Our target is a lysozyme inhibitor LprI family protein from Plesiomonas shigelloides.

The target sequence: MLYCNTLVLRTVARRSVFTRARAWLTASLLLAGMAVMPVAHGAPAAASTPEQDCGNAANTLEINACLQKQQEQTEAQLNQVYREVLAQISAESAQPDSPAQMKQQFIAAQRAWISFREKDCQAVYTFWSQGTIRNAMYLGCMRSRAEQRIKELQEYTQP

The starting nanobody, numbered sequentially along its chain: EVQLVESGGRLVRTGGSLRLSCAASGDTIFIYRMGWFRQAPGKEREVVAEILVAIGLTWHADFVKGRFTISRDNAKNTVYLQMNSLKPEDTAVYYCAARLLGSEDMEYAHWGQGTQVTVSS

Computed backbone of the complex, before any changes:
Amino acid sequence: MLYCNTLVLRTVARRSVFTRARAWLTASLLLAGMAVMPVAHGAPAAASTPEQDCGNAANTLEINACLQKQQEQTEAQLNQVYREVLAQISAESAQPDSPAQMKQQFIAAQRAWISFREKDCQAVYTFWSQGTIRNAMYLGCMRSRAEQRIKELQEYTQP
Amino acid sequence: EVQLVESGGRLVRTGGSLRLSCAASGDTIFIYRMGWFRQAPGKEREVVAEILVAIGLTWHADFVKGRFTISRDNAKNTVYLQMNSLKPEDTAVYYCAARLLGSEDMEYAHWGQGTQVTVSS
């Protein structure tokens, strides 16, 4: 699901500039190899391992508090990226030739994504209903989804 | 967007108990975290307790630990503060606040109007 959605989104965005795609196709093949490797950075939250950043935690309560803080830091990054993209889209929507619904559709998509993530991560929490690991699984789900969403939003700002 | 309404503040005797309620309405699915704050006369507003509303993870300030408990009723979109063993020092206006997912600020941006708690000697 996540991988397919990311590829579809990139493909749709690049189809709108088909005339320029011939030159970009050559560069895109080289960059696509490189971009796939950095994009995988978001999917495995292991690159920002919670246990390493939370190594001071003495018990489950402290581990959960630490993971909460890590998730909040990533959430702040997501919100910053969203605001930057929204500002760029807002400036583009002010131009006379711009589609009237572009900004509204972007805002609606982000709100739908937030609702999806909450439901998805609650399902993860319920799946792990026995034991203390369920809090870590929920917080990891929320953070991993945010990291992936940051990368998707940043595609709007690529030249 | 989101509205918060506190209730339950009143006069109680030292050693008594009281439960505050904060009912949320509007776009409540976007509520990430809620908290209880208090402000005594002449003092700065301070955090009392917080809860991650989706899963019920809680944090309590040290000065209320063991006496106050934050909790949530998911079906009612309501957060509670159970206050036991009240002291005159607990006299303050108590505020409910919410931090939303997708907001421009990661700070508490939505506040209730507050409810007065008075603890008599």

Every structure here, and every verdict on whether a swap helps, harms or maintains binding, is computed rather than measured.

We begin with three swaps in the nanobody: p.Ala54Lys in CDR2, and p.Leu101Ile and p.Glu104Asp in CDR3. This variant ranks far worse than the starting design, which remains the incumbent. Originally, Ala54 rests against the target's Tyr138, Leu101 against its Ile114 and Glu104 against its Arg83. The variant cannot be placed reliably on the target, so we have no new contacts to inspect. A long, charged lysine beside an aromatic ring is the biggest chemical change, but any of the three could be responsible.

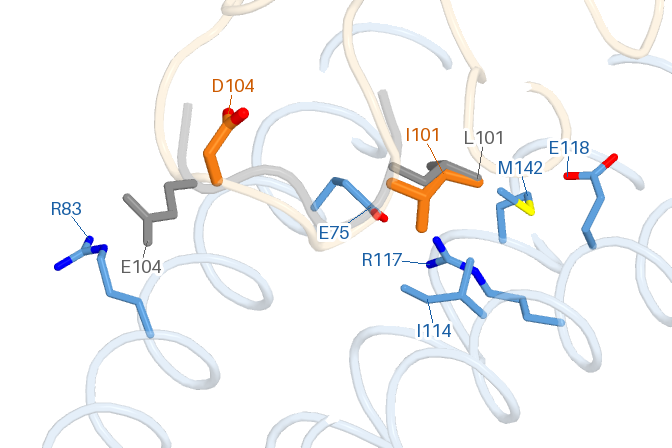
The swaps p.Leu101Ile and p.Glu104Asp, with old side chains in gray, new ones in orange, and target residues including Glu75, Arg83 and Ile114 in blue. In every panel, a dashed line is a polar contact in that particular model; the text goes by what most predictions agree on, which may be fewer bonds.

Next we combine p.Ile29Val and p.Phe30Ala in CDR1 with p.Ala54Glu. The variant underperforms in silico and is set aside. In the incumbent, Ile29 only grazes the target, while Phe30 lies against target residues Arg111 and Ile114. Alanine removes that ring, and glutamate puts a charge where Ala54 met the target's Tyr138. Either could be costly, though the new pose is too uncertain to tell us.

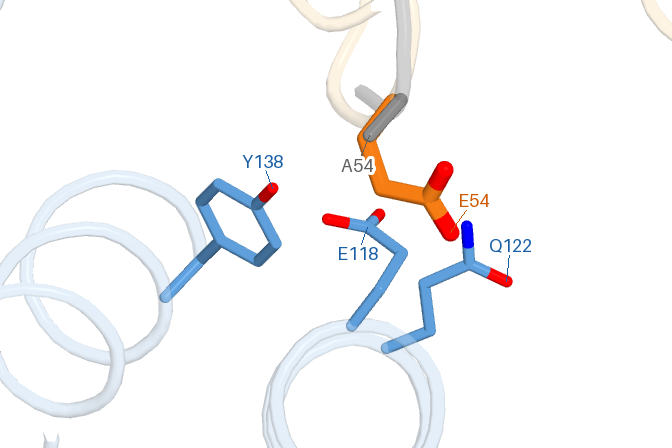
The swap p.Ala54Glu, laid onto the earlier design's pose, near target Glu118, Gln122 and Tyr138.

Now take p.Leu101Phe alone. It ranks about level with the incumbent and is not adopted. Leucine touches the target's Ile114, and the larger phenylalanine also reaches its Glu75 and Met142. So there is room for a ring, but the wider contact brings no clear predicted gain by itself.

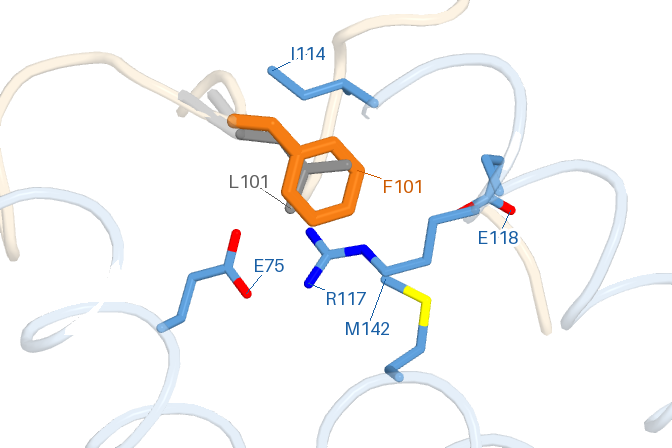
The swap p.Leu101Phe among target Glu75, Ile114, Arg117, Glu118 and Met142.

The same p.Leu101Phe now comes with p.Met106Phe and p.Ala109Asp, all in CDR3. This variant outperforms the starting design in silico and becomes the incumbent. Phe101 makes the contacts we just saw, and Phe106 takes over methionine's place against the target's Glu75 and Ala76. Position 109 has no lasting contact before or after, while the binder's Ile29 settles against target Ser115. A rigid ring at 106 may cover the helix better than a flexible methionine, but we cannot divide the credit among the swaps.

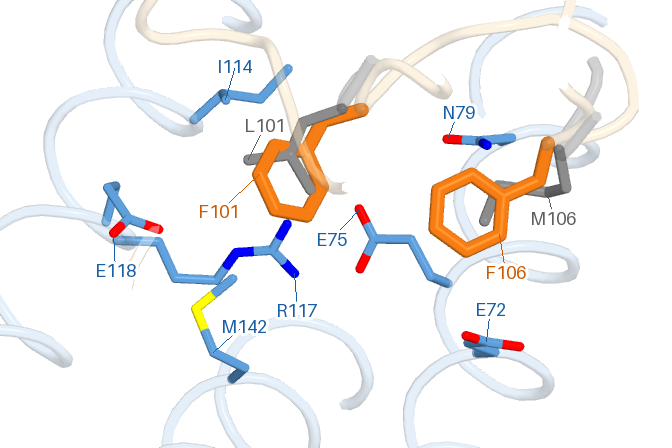
The swaps p.Leu101Phe and p.Met106Phe, with target residues including Glu72, Glu75, Ile114 and Met142.

On that background we try p.Ile55Glu in CDR2, with p.Gly102Asn and p.Ser103Lys in CDR3. The ranking is far worse, and the incumbent stays. Ile55 had been nestled against the target's Tyr125, Asn135 and Tyr138. The Gly102 backbone had hydrogen-bonded to target Asn79 and Arg83, which the binder's Ser103 only brushed. No trustworthy pose emerges for the variant. One plausible cost is the glutamate, since a carboxylate gives up favorable contact with water to enter a largely aromatic patch.

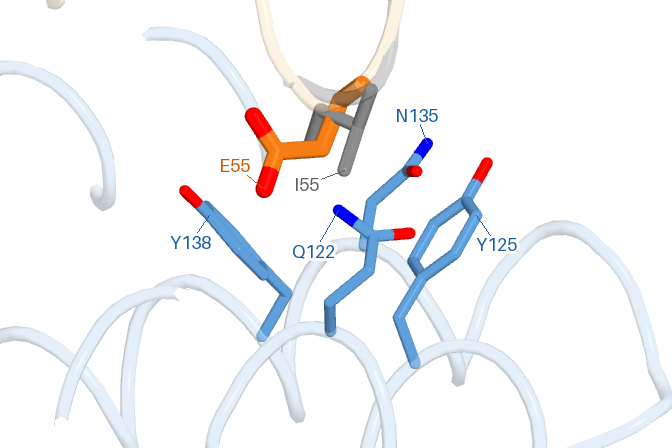
The swap p.Ile55Glu, laid onto the earlier design's pose, beside target Gln122, Tyr125, Asn135 and Tyr138.

Consider p.Arg33Lys, a single swap in CDR1. It ranks far better, and we carry it forward. Arginine forms a hydrogen bond with the target's Gln68 and a salt bridge with its Glu72, and lysine does the same. Elsewhere, the binder's Phe106 loses touch with target Ala76. These contacts do not explain so large a gain. Perhaps lysine's compact charged tip fits more easily than arginine's broad guanidinium group.

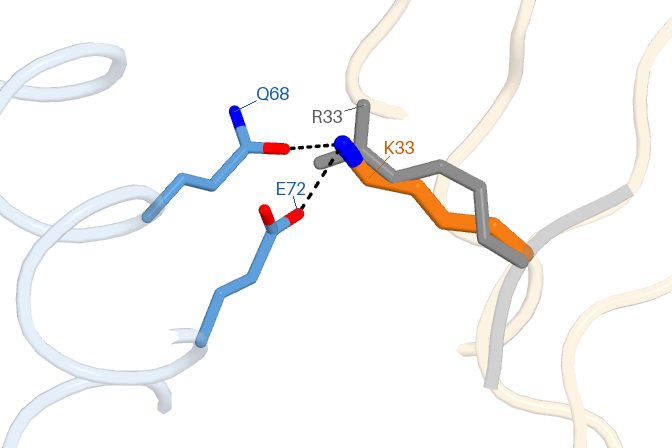
The swap p.Arg33Lys facing target Gln68 and Glu72.

Back in CDR3, we make p.Gly102Leu, p.Phe106Met and p.Glu107Lys. The ranking is essentially unchanged, so we keep the incumbent. Position 102 trades a backbone hydrogen bond to target Arg83 for packing against the target's Tyr82, Gln110, Arg111 and Ile114. Position 106 shifts from target Glu72 and Glu75 to Glu75 and Asn79, and 107 has no stable partner either way. A gain at one position may be canceling a loss at another.

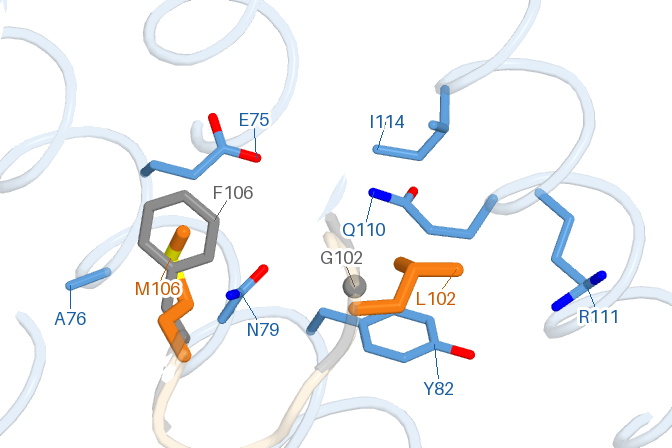
The swaps p.Gly102Leu and p.Phe106Met, with target residues including Glu75, Asn79, Tyr82, Gln110 and Ile114.

What about p.Lys33Arg, p.Phe101Leu and p.Phe106Met together? They underperform in silico by a wide margin and are dropped. All three restore starting residues. Arg33 keeps the salt bridge to target Glu72 but no longer hydrogen-bonds to Gln68. Leu101 retains only the target's Ile114, and Met106 lies on its Glu75 and Ala76. The binder's Ile29, Tyr32 and Leu57 lose contacts too. The result agrees with the preference for lysine at 33, although the lost rings may also matter.

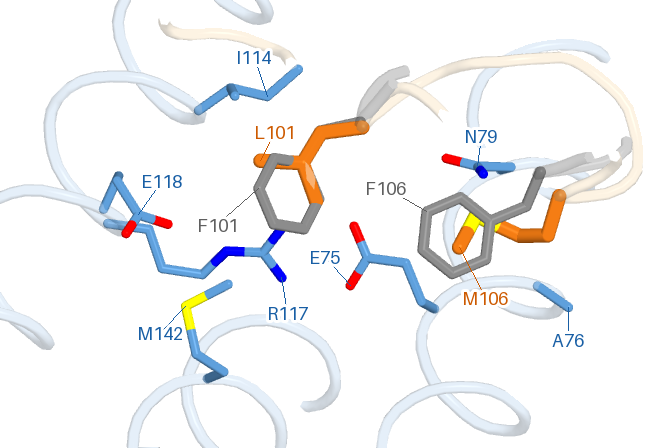
The swaps p.Phe101Leu and p.Phe106Met, with target residues including Glu75, Ala76, Ile114 and Met142.

Another variant joins p.Tyr32Lys and p.Lys33Arg in CDR1 to p.Arg99Asn in CDR3. It ranks far worse, leaving the incumbent in place. All three original residues converge on the target's Glu72: Tyr32 packs against it and offers a hydrogen bond, while Lys33 and Arg99 form salt bridges. The variant has no dependable pose. Disturbing this whole network probably hurts, and we already know that arginine is the less favored residue at 33.

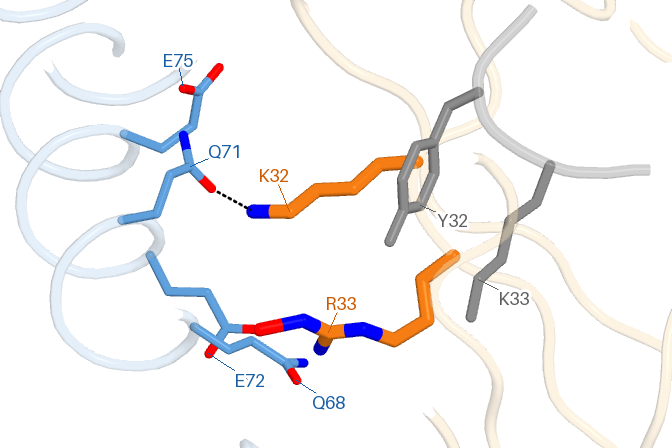
The swaps p.Tyr32Lys and p.Lys33Arg near target Gln68, Gln71, Glu72 and Glu75.

Staying in CDR1, we test p.Ile29Phe. This swap underperforms in silico and is not kept. Isoleucine contacts the target's Ser115 and Glu118, and phenylalanine adds its Lys119. Touching more of the target is not automatically useful. This patch is polar and charged, so it may offer a large hydrophobic ring little in return for displacing water.

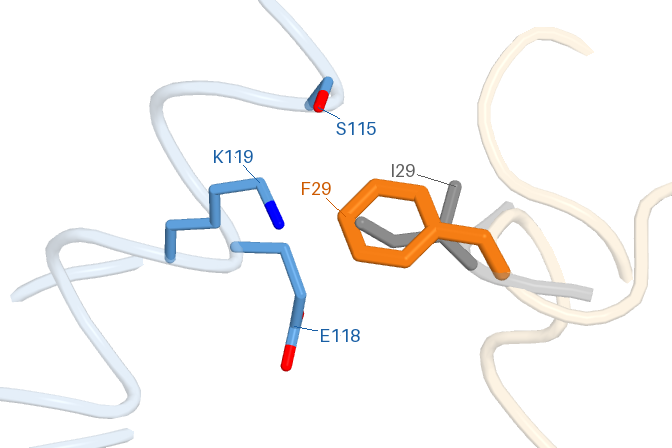
The swap p.Ile29Phe beside target Ser115, Glu118 and Lys119.

Now we change all three loops, with p.Tyr32Lys, p.Ile55Gln and p.Phe106His. Against the incumbent this ranks far worse, and we discard it. Tyr32 had engaged the target's Glu72, Ile55 its Tyr125, Asn135 and Tyr138, and Phe106 its Glu72 and Glu75. Each replacement is more polar, and the prediction settles on no convincing arrangement. Lost packing is a reasonable suspect, even where the neighboring target residues are acidic.

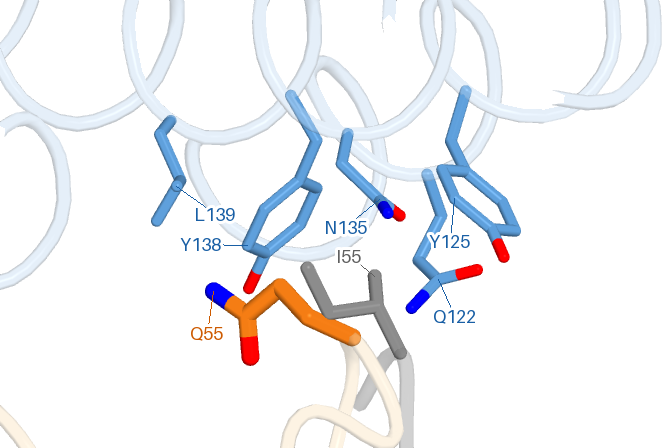
The swap p.Ile55Gln, laid onto the earlier design's pose, with target residues including Tyr125, Asn135 and Tyr138.

In CDR2, we try p.Ala54Phe by itself. It performs on a par with the incumbent in silico, so alanine stays. Ala54 touches target Tyr138, and its backbone hydrogen-bonds to target Gln122. Phenylalanine instead packs against Gln122, Tyr125 and Tyr138, and the neighboring Ile55 picks up the target's Leu139. Meanwhile, the binder's Ile29 leaves target Ser115, and Lys33 loses its hydrogen bond to target Gln68. The ring fits, but its local gains may be offset across the interface.

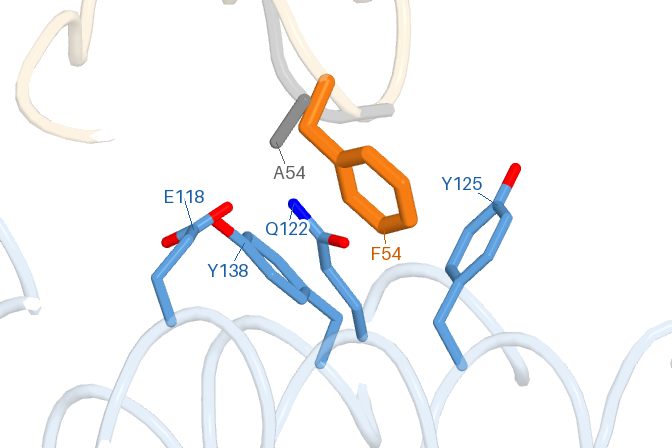
The swap p.Ala54Phe among target Glu118, Gln122, Tyr125 and Tyr138.

We return to p.Gly102Leu and p.Glu107Lys, this time with p.Glu104Pro. The variant ranks better, and all three swaps enter the incumbent. Leu102 gives up glycine's backbone bond to target Arg83 and lies against the target's Tyr82, Gln110 and Ile114. Pro104, like the glutamate before it, only skims target Asn79 and Arg83, and position 107 still has no steady partner. The binder's Arg99 adds packing against target Glu72.

Compared with the earlier Leu102 variant, this one keeps Phe106 and adds a proline, which might stiffen the loop. Either difference could matter, so leucine alone cannot take the credit.

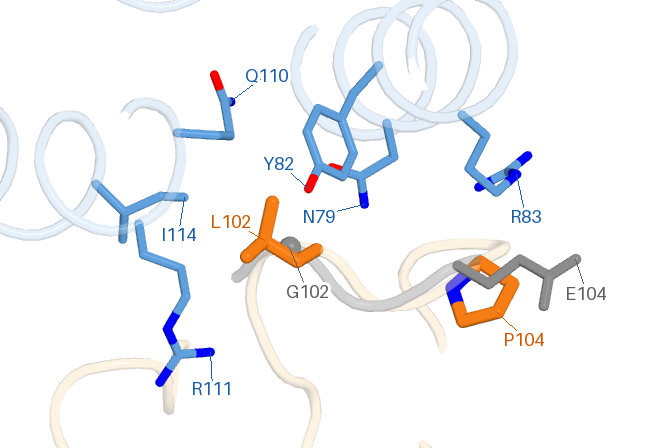
The swaps p.Gly102Leu and p.Glu104Pro, with target residues including Tyr82, Arg83, Gln110 and Ile114.

From here we make p.Tyr32Asn, p.Lys33Asn and p.Ser103His. In silico the combination underperforms, so the incumbent holds. Asn32 loses tyrosine's hydrogen bonds to the target's Gln71 and Glu72. Asn33 hardly reaches target Gln68 and Glu72, forfeiting lysine's hydrogen bond and salt bridge, and the binder's Leu52 also comes away from Gln68. His103 preserves the backbone bond to target Asn79, which suggests that the trouble lies with the short, neutral side chains in CDR1.

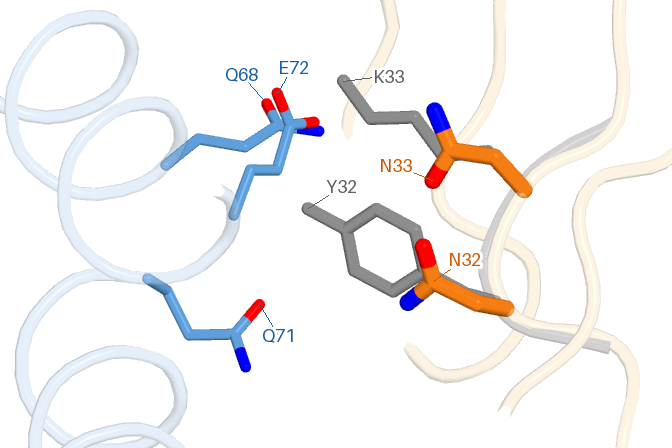
The swaps p.Lys33Asn and p.Tyr32Asn opposite target Gln68, Gln71 and Glu72.

Next come p.Phe101Lys, p.Leu102Thr and p.Phe106Tyr. Together they rank far worse, and none is retained. In the incumbent, these hydrophobic CDR3 residues cover a surface that includes the target's Glu75, Ala76, Tyr82, Ile114 and Met142. The swaps bring a charge and hydroxyl groups into that packing. They may be hard to bury, but without a credible pose we cannot locate the problem.

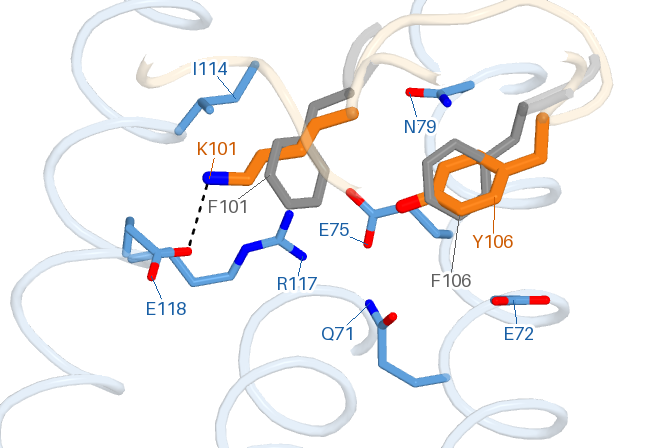
The swaps p.Phe101Lys and p.Phe106Tyr, with target residues including Glu72, Glu75, Ile114 and Glu118.

Take p.Leu57Val in CDR2, with p.Asp105Tyr and p.Phe106Ser in CDR3. This variant heavily underperforms the incumbent in silico and goes no further. Leu57 had rested on the target's Asn64 and Asn135, and Phe106 on its Glu72, Glu75 and Ala76, while Asp105 had no consistent contact. The variant's placement is unresolved, but shrinking the side chains at 57 and 106 could leave gaps at both sites.

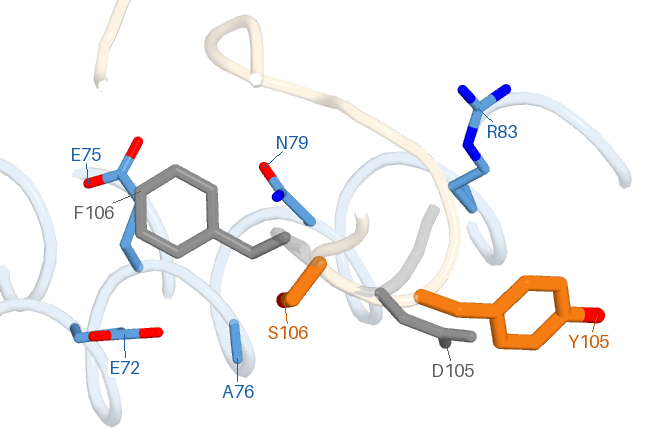
The swaps p.Phe106Ser and p.Asp105Tyr near target Glu72, Glu75, Ala76, Asn79 and Arg83.

We also combine p.Asp27Glu in CDR1 with p.Ala54His and p.Ile55Phe. The result ranks far worse, so we stay with the incumbent. Glu27 preserves the salt bridge to target Arg111, and Phe55 meets the same residues as isoleucine did, but His54 contacts the target's Glu118 instead of its Tyr138. Farther away, the binder's Phe106 gains target Asn79, while Tyr32 and Lys33 lose their hydrogen bonds to target Glu72 and Gln68, and Leu57 parts from target Asn135. Extra bulk in CDR2 may be nudging the nanobody out of position.

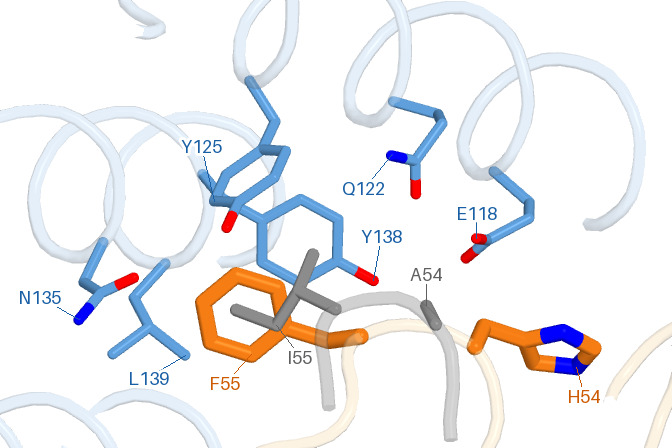
The swaps p.Ile55Phe and p.Ala54His, with target residues including Glu118, Tyr125, Asn135 and Tyr138.

Now consider p.Leu57Phe, p.Phe101Ser and p.Phe106Met. They underperform sharply in silico and are not adopted. Phe57 adds the target's Gln68 and Leu139 to leucine's contacts, and Met106 exchanges target Glu72 for Asn79. Ser101 gains a backbone bond to Asn79 and still touches target Ile114, but loses Glu75 and Met142. The binder's Tyr32 and Ile55 gain some packing, yet the hydrogen bonds from Tyr32 to target Glu72 and from Lys33 to target Gln68 vanish again, as does Arg99's packing against Glu72. The new contacts apparently fail to replace the lost rings and polar bonds.

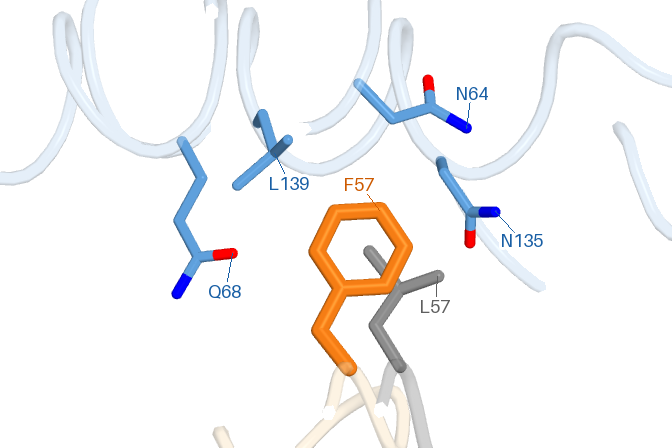
The swap p.Leu57Phe among target Asn64, Gln68, Asn135 and Leu139.

The best design overall therefore carries p.Arg33Lys, p.Leu101Phe, p.Gly102Leu, p.Glu104Pro, p.Met106Phe, p.Glu107Lys and p.Ala109Asp. It ranks far better than the starting nanobody, and its interface is predicted with confidence.

Its sequence: EVQLVESGGRLVRTGGSLRLSCAASGDTIFIYKMGWFRQAPGKEREVVAEILVAIGLTWHADFVKGRFTISRDNAKNTVYLQMNSLKPEDTAVYYCAARLFLSPDFKYDHWGQGTQVTVSS

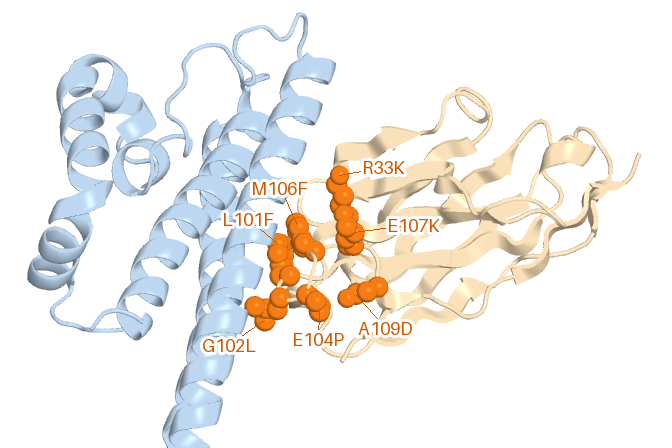
The whole final complex, with the target in pale blue, the binder in pale orange, and side chains that differ from the start as orange spheres.

So what does this helical target want from a binder? Around its Gln68, Gln71 and Glu72, the predictions favor a polar network built from the binder's Tyr32, Lys33 and Arg99. Lysine over arginine at 33 is the clearest lesson, because that swap was tested alone.

In CDR3, they favor hydrophobic cover: Phe101 against the target's Glu75, Ile114 and Met142, Leu102 against its Tyr82, Gln110 and Ile114, and Phe106 along its Glu72, Glu75 and Ala76. These gains came in combinations, so the binder's Pro104, Lys107 and Asp109 may contribute despite making little or no contact.

In CDR2, the favored design keeps modest aliphatic side chains, with Leu52 on target Gln68, Ala54 and Ile55 at the patch around target Tyr138, and Leu57 on target Asn64 and Asn135. A phenylalanine at 54 is tolerated without benefit. In CDR1, the design keeps an acid at 27 for the target's Arg111 and a ring at 30 against its Arg111 and Ile114.

The predictions argue directly against phenylalanine at 29. From combined swaps, and so less certainly, they also discourage short neutral residues at 32 and 33, charge at 54, polar residues at 55, 101 or 106, and enlarging 54 and 55 together. Above all, they favor added packing that leaves the network around the target's Glu72 intact.